Side-chain changes in a minibinder against a Sphingomonas DUF1488 protein

An isoleucine in otherwise acidic surroundings is the most distinctive residue of this site on the target, a DUF1488 family protein from Sphingomonas. Together with a nearby leucine, it offers a little hydrophobic surface among aspartates and a glutamate.

Target sequence: MAQGQIEIDNNSILDNIDAELVEFTAEVDGDDYEFAVQYDLLEALSGDRPDGDGVEMLNRFIDQVSDAALSALSRNSDANPIVVSEADLE

Starting minibinder, 77 residues: SNDYNARITLTDKDGNVFVLETADEIRAFFNERIAKEAARQEAYELAKQLFKEAPSDIAREIGKDYIYRAQLLLRQQ

Folding the sequences together gives this model.
Amino acid sequence: MAQGQIEIDNNSILDNIDAELVEFTAEVDGDDYEFAVQYDLLEALSGDRPDGDGVEMLNRFIDQVSDAALSALSRNSDANPIVVSEADLE
Amino acid sequence: SNDYNARITLTDKDGNVFVLETADEIRAFFNERIAKEAARQEAYELAKQLFKEAPSDIAREIGKDYIYRAQLLLRQQ
Repeated sequence: MAQGQIEIDNNSILDNIDAELVEFTAEVDGDDYEFAVQYDLLEALSGDRPDGDGVEMLNRFIDQVSDAALSALSRNSDANPIVVSEADLE
Repeated sequence: SNDYNARITLTDKDGNVFVLETADEIRAFFNERIAKEAARQEAYELAKQLFKEAPSDIAREIGKDYIYRAQLLLRQQ
């Protein structure tokens, strides 16, 4: 399989309400990366903006978030954290 | 004792009810729980409850703080 395997560390998922981001670490092809998923992305998936339930919402859409995170990594692999935006949903 | 009266009622998964009447009481409640590894997941759930049901801006900010702090401590386990 080409690039596209991501292993999210479920214990790392952090809802950062002040920044309106859900943060996590994940391993992609043996390397660890920090990701920050924008609330706008989760709102686009669910129809509702996170309001204290960002971790649960990320888990609910984890497959779509994983795909978007890989897209964001491919787009900007040098960022720290890698910001995953609505545009990465494609 | 505290900046503002922030009385709320929190209910845990077992149906235990906690009535907290000041910002200081709320912080002490959460500090006690996040100090214990076994209680951190429940503290996270109660912090979300506080955030969603907060009766004041002060209580809502406390809920937000403890959502983050409990998650961070859970991450370290």

Every structure and outcome described here was computed, and none was confirmed by experiment.

The starting binder met the target with its second and third helices. From helix 2, Tyr44 and Lys48 reached target Glu56, Lys52 paired with target Asp51, and Phe51 lay against target Asp51, Gly52 and that isoleucine, Ile17. From helix 3, Arg60 and Lys64 formed salt bridges to target Asp51 and Asp18 respectively, Ile67 rested on target Ile17, and Tyr68, Gln71, Leu72 and Arg75 gathered around target Leu14. Each variant was made from the best binder so far, called the baseline, and compared with it.

The first variant carried p.Tyr68Gln in helix 3 and was predicted to bind more tightly. The tyrosine had lain against target Leu14 and Asn16, whereas the glutamine only grazed target Asp15. Elsewhere, binder Tyr44 gained packing against target Glu56. A slimmer, flexible polar side chain may have let the helices settle better, despite making less contact itself. Gln68 entered the baseline.

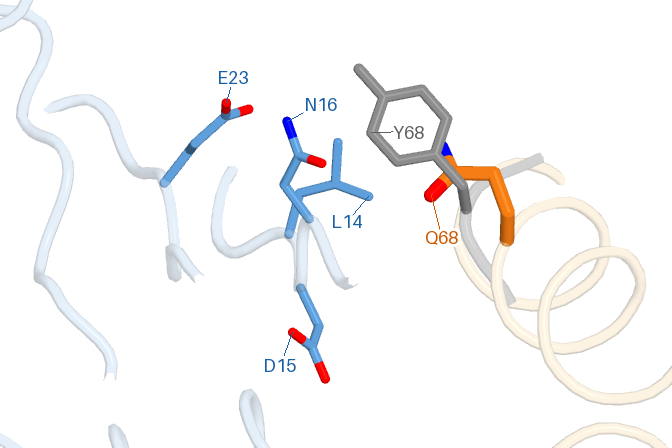
The p.Tyr68Gln change, with the old side chain in gray, the new one in orange, and target Leu14, Asp15, Asn16 and Glu23 in blue. These views use one predicted model apiece and draw its polar contacts as dashes; the description keeps to bonds found in a majority of the models.

With p.Lys64His, a turn earlier in the same helix, computed binding went down sharply. The lysine had packed against target Ile17 and Asp18 and formed a salt bridge with the latter, but the variant could not be placed reliably on the target. Histidine is shorter and mostly uncharged, so it probably could not supply lysine's combination of a long hydrocarbon stem and a positive tip.

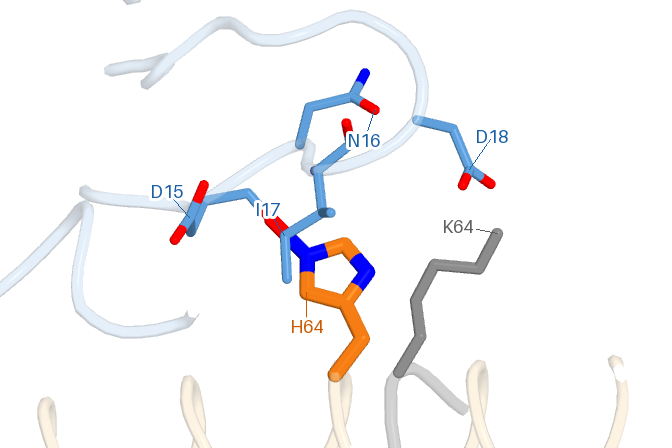
The p.Lys64His change beside target Asp15, Asn16, Ile17 and Asp18.

The combination of p.Lys48Gln, p.Arg60His, p.Gln68Lys and p.Gln71Val was computed to be highly unfavorable. It removed the positive groups paired with target Glu56 and Asp51, along with the amide that hydrogen-bonded to the backbone of target Asp15. No dependable arrangement of the complex emerged, and although each loss could have mattered, their effects could not be separated.

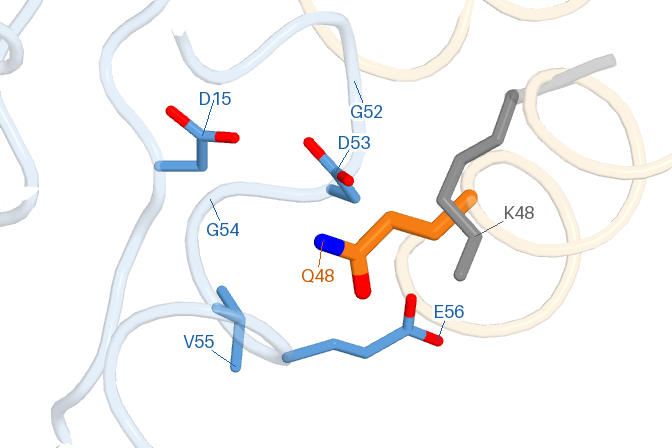
The p.Lys48Gln change, with target residues including Gly52, Asp53, Val55 and Glu56.

Near the end of helix 3, p.Arg75Trp made the modelled interaction weaker. In the baseline, the arginine lay against target Asn11 and hydrogen-bonded to its backbone. Tryptophan touched target Asn11 and Ser12 without that bond, and binder Tyr44 lost its packing against target Glu56. A broad ring was apparently a poor substitute for a long, positively charged donor.

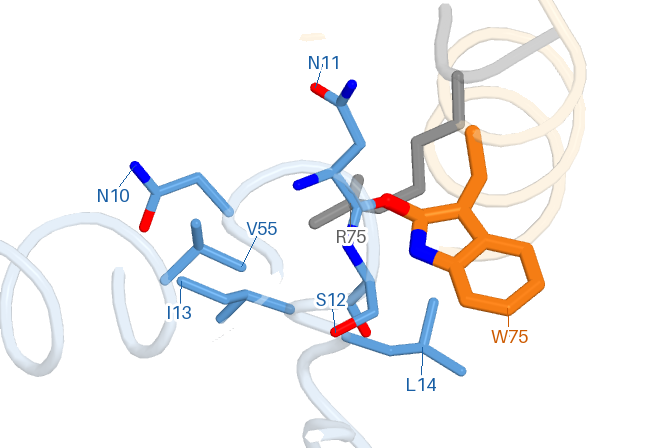
The p.Arg75Trp change alongside target Asn10 through Leu14 and Val55.

A variant bringing together p.Lys48Trp, p.Lys64Ala, p.Gln68Glu and p.Arg75Lys was predicted to bind far more weakly. The lysines that had paired with target Glu56 and Asp18 were gone, and a new carboxylate sat on the face meant for an acidic surface. Poorer charge complementarity was a likely cause, though the binder's position was too uncertain to reveal new contacts.

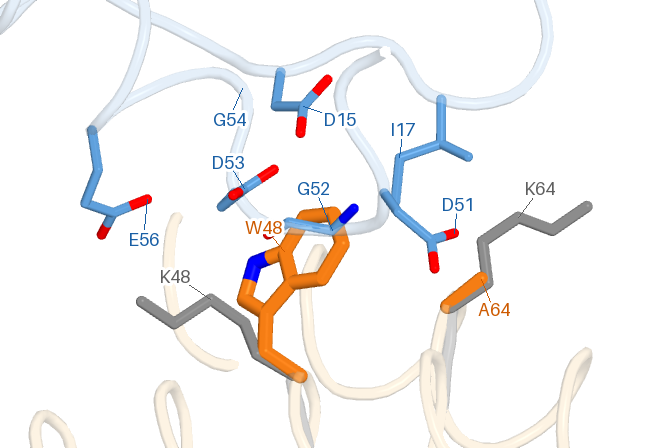
The p.Lys48Trp and p.Lys64Ala changes laid onto the earlier design's pose, near target Asp15, Ile17, Gly52 and Glu56.

Within helix 3, the set p.Lys64Glu, p.Gln68Glu, p.Gln71Lys and p.Arg75Lys was predicted to be severely damaging. It reversed the charge that had faced target Asp18 and replaced the glutamine bonded to the backbone of target Asp15. Repulsion between the new glutamates and the target's aspartates was plausible, but there was no trustworthy complex in which to check it.

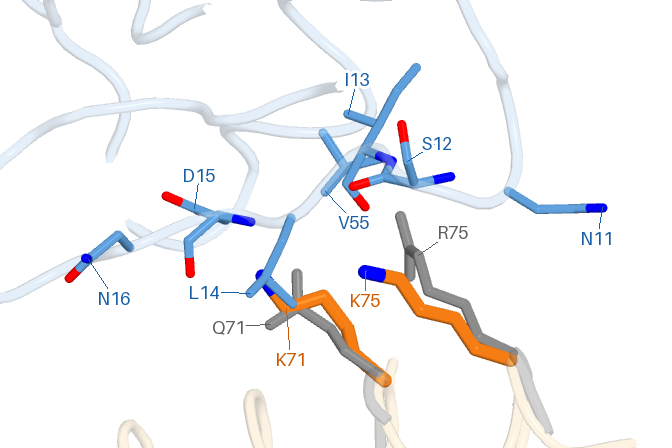
The p.Arg75Lys and p.Gln71Lys changes superimposed on the earlier design's pose, with target Asn11 through Asn16 and Val55.

On its own, p.Gln71Val sent computed binding steeply down. The glutamine had rested on target Leu14 and hydrogen-bonded to the backbone of Asp15 in the same strand. Valine's side chain cannot make that bond and is less suited to a helix, and the variant found no convincing placement. This change alone was thus enough for a large loss, without the others that had accompanied it earlier.

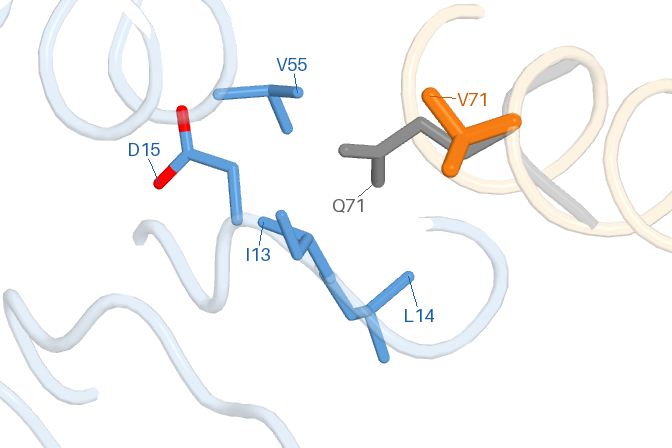
The p.Gln71Val change laid onto the earlier design's pose, beside target Ile13, Leu14, Asp15 and Val55.

In helix 2, p.Arg40Trp was computed to be favorable. Neither the arginine nor the tryptophan made consistent contact with the target, so the contacts did not explain the gain. An effect on the binder's own fold was possible. Trp40 joined Gln68 in the baseline.

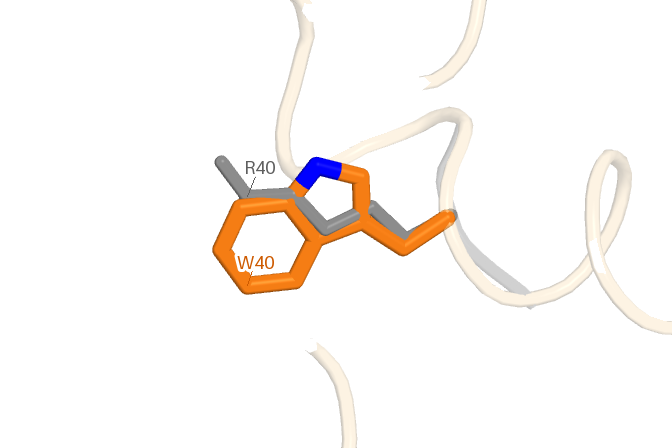
The p.Arg40Trp change, with no target residue close enough to be drawn.

The modelled interaction became much weaker with p.Gln71Asn. In this baseline, the glutamine packed against target Leu14 and Asp15 and still bonded to the Asp15 backbone. Asparagine retains the amide on a chain one methylene shorter, yet the binder no longer docked reliably. Taken with the valine result, this suggested that the position needed both a hydrogen-bonding group and the length to deliver it.

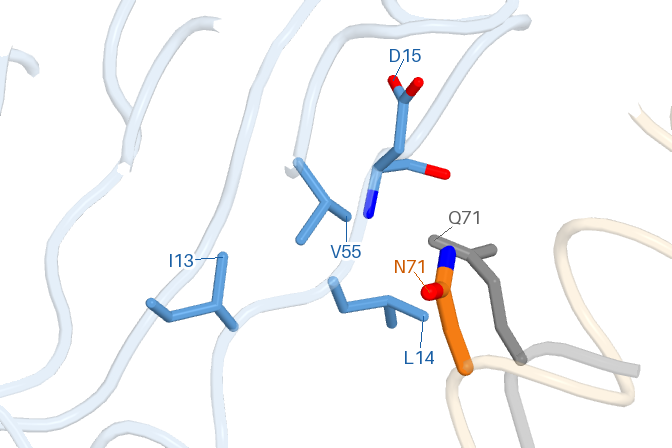
The p.Gln71Asn change with target Ile13, Leu14, Asp15 and Val55.

The loop change p.Thr22Ser was predicted to be tolerated, leaving computed binding about where it was. Neither side chain engaged the target in a lasting way. Binder Leu72 picked up contact with target Leu14, to no evident benefit, and the baseline kept Thr22.

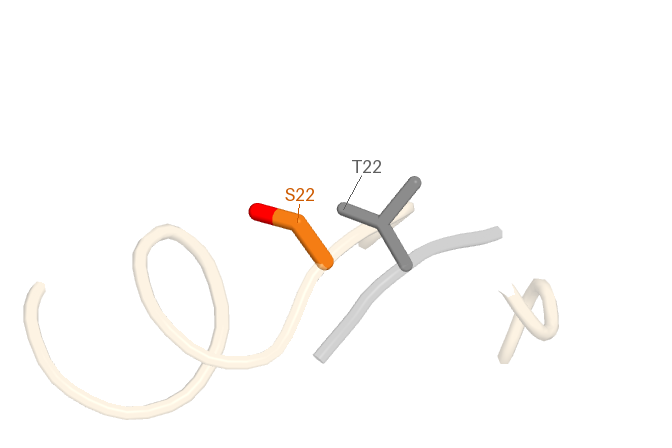
The p.Thr22Ser change, with no target residue near enough to show.

Restoring the original residue with p.Gln68Tyr was computed to be unfavorable. The glutamine had only brushed target Ile17 and Asp18. Tyrosine settled against target Leu14, but binder Tyr44 lost its hydrogen bond to target Glu56. As in the first comparison, the ring's extra local contact seemed to come at a cost to the fit elsewhere.

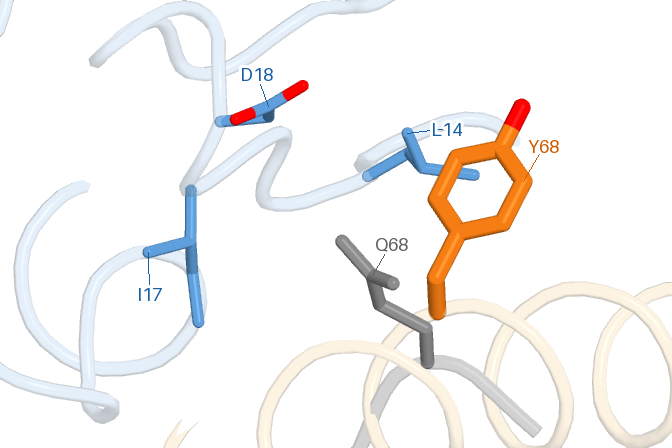
The p.Gln68Tyr change near target Leu14, Ile17 and Asp18.

At the same position, the p.Gln68Val variant was predicted to bind much more weakly. Glutamine's glancing contact with target Ile17 and Asp18 gave way to no persistent contact, a difference too small to explain so large a drop. Valine's low helix propensity, or its lack of a polar group beside an acidic surface, may have contributed. Simply being smaller than tyrosine was not enough.

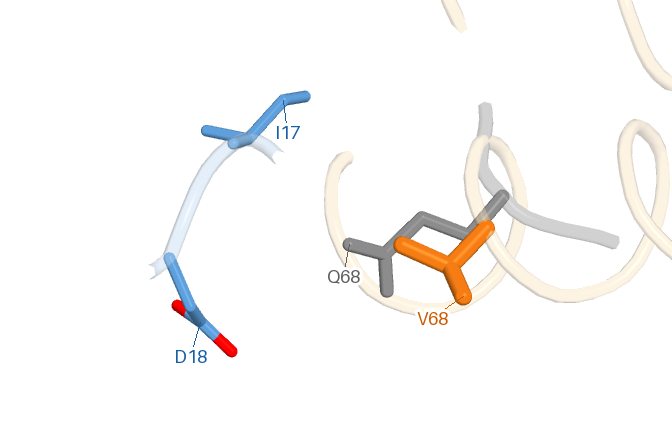
The p.Gln68Val change with target Ile17 and Asp18.

Computed binding fell a long way when p.Asn2Pro, p.Tyr44Phe, p.Lys48Ala and p.Gln68Tyr were made together. Target Glu56 was deprived of both the hydroxyl of binder Tyr44 and the charge of binder Lys48, while the binder's loop residue Asn2 had been outside the interface. The complex could not be modelled with confidence. Leaving Glu56 without those partners probably mattered, although Tyr68 was already unfavorable alone.

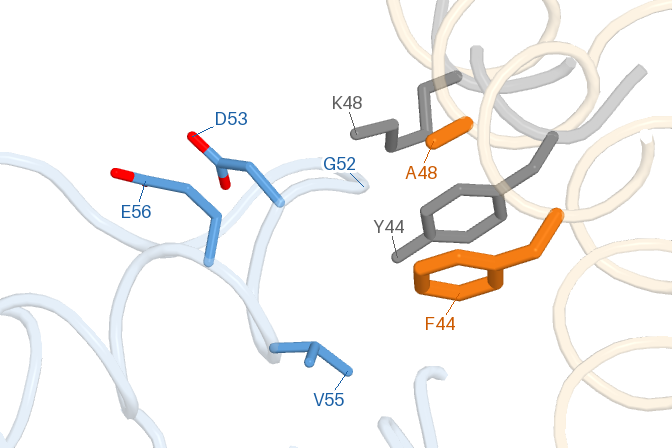
The p.Lys48Ala and p.Tyr44Phe changes beside target Gly52, Asp53, Val55 and Glu56.

The single change p.Phe51Leu, in helix 2, was predicted to be damaging. The phenyl ring had covered target Ile17, Asp51 and Gly52, which leucine could only just reach. Binder Lys64 also lost its packing against target Asp18, though binder Leu72 gained contact with target Leu14. Hydrophobicity alone appeared insufficient here, perhaps because the flat ring better filled the space against the target's glycine-containing loop.

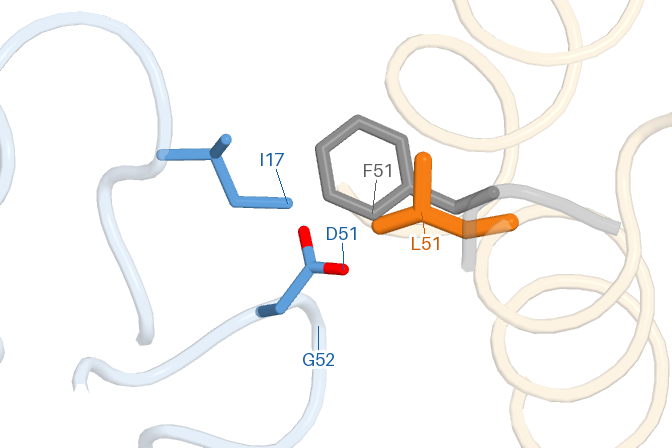
The p.Phe51Leu change facing target Ile17, Asp51 and Gly52.

Combining p.Thr22Ser, p.Tyr44Leu, p.Phe51Leu and p.Pro55Asp weakened the modelled interaction greatly. The binder gave up its hydrogen bond from Tyr44 to target Glu56 as well as the ring against target Ile17, Asp51 and Gly52, and its placement became uncertain. Its loop residues Thr22 and Pro55 had made no regular target contact. The loss of both aromatics was a reasonable explanation, but an effect of replacing the proline with an acid could not be excluded.

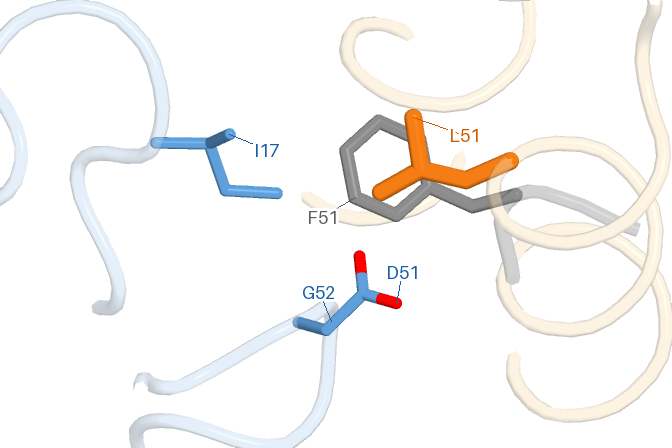
The p.Phe51Leu change within the combined variant, with target Ile17, Asp51 and Gly52.

A variant with p.Tyr4Glu, p.Arg27Glu, p.Ala39Leu and p.Ala70Thr was predicted to bind more tightly. These positions lay in a loop, helix 1, helix 2 and helix 3 respectively, and none held a contact with the target before or after. The gain was presumably indirect and could not be assigned to any one change. All four were carried into the baseline.

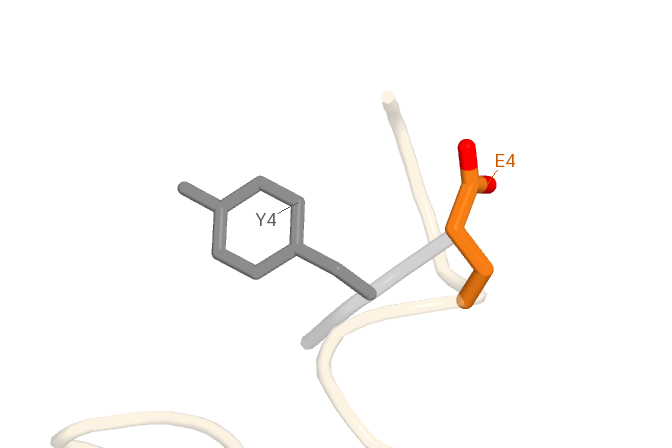
The p.Tyr4Glu change, with no target residue within drawing distance.

With p.Arg75His, computed binding went down. The arginine had hydrogen-bonded to the backbone of target Asn11 and leaned on target Ser12. Histidine bonded to the backbones of target Asn11 and Ile13 and packed along Asn11, Ser12 and Ile13, so lack of contact was not the explanation. Like tryptophan, it gave up arginine's positive charge, which may have been useful near this acidic target even without a salt bridge.

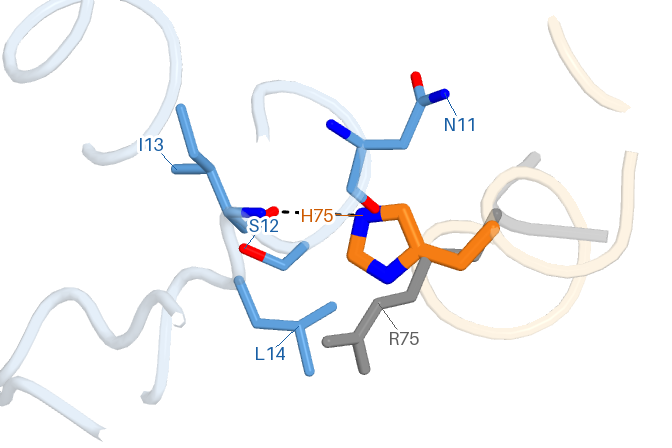
The p.Arg75His change alongside target Asn11, Ser12, Ile13 and Leu14.

Made on the updated baseline, p.Gln68Tyr was again computed to be unfavorable. A faint contact between glutamine and target Asp18 was exchanged for tyrosine packing against target Leu14. Those contacts did not account for the loss, but the preference for glutamine had now held in three backgrounds.

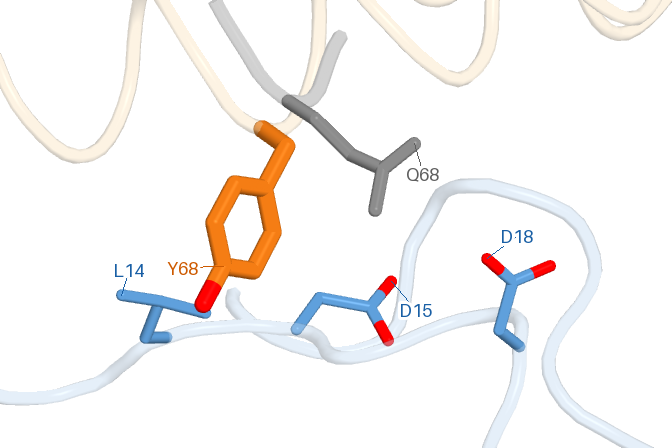
The p.Gln68Tyr change with target Leu14, Asp15 and Asp18.

The best design overall carried p.Tyr4Glu, p.Arg27Glu, p.Ala39Leu, p.Arg40Trp, p.Tyr68Gln and p.Ala70Thr. It was predicted to bind far more tightly than the starting binder, and its interface was modelled with moderate confidence.

Final sequence: SNDENARITLTDKDGNVFVLETADEIEAFFNERIAKEALWQEAYELAKQLFKEAPSDIAREIGKDYIQRTQLLLRQQ

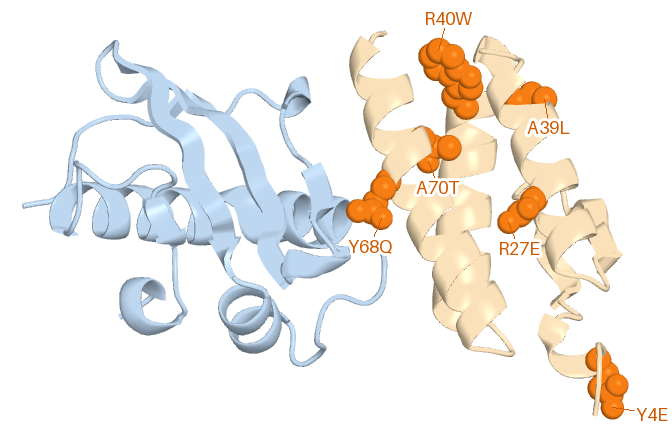
The whole final complex, with the target in pale blue, the binder in pale orange, and side chains that differ from the start as orange spheres.

For this target, the predictions favored long, positively charged side chains opposite the acids: binder Lys48 at target Glu56, binder Arg60 at target Asp51, and binder Lys64 at target Asp18. The hydroxyl of binder Tyr44 gave target Glu56 a further partner. The evidence was cleanest for Lys64, since the others were changed only in combinations. Alongside these charges, the preferred binder placed an aromatic Phe51 against target Asp51 and Gly52. Its Ile67 and Leu72, which were never varied, covered target Ile17 and Leu14.

Along the target's backbone, the predictions favored a full-length glutamine at binder position 71 to reach target Asp15, and an arginine at position 75 beside target Asn11. Binder position 68 did best with a glutamine that scarcely met the target, and further gains came from positions outside the interface. The changes to avoid were those that stripped positive charge from the binding face, shortened Gln71, reduced Phe51 to leucine, or put tyrosine or valine at position 68. At positions 68 and 75, added contact was no guarantee of tighter predicted binding.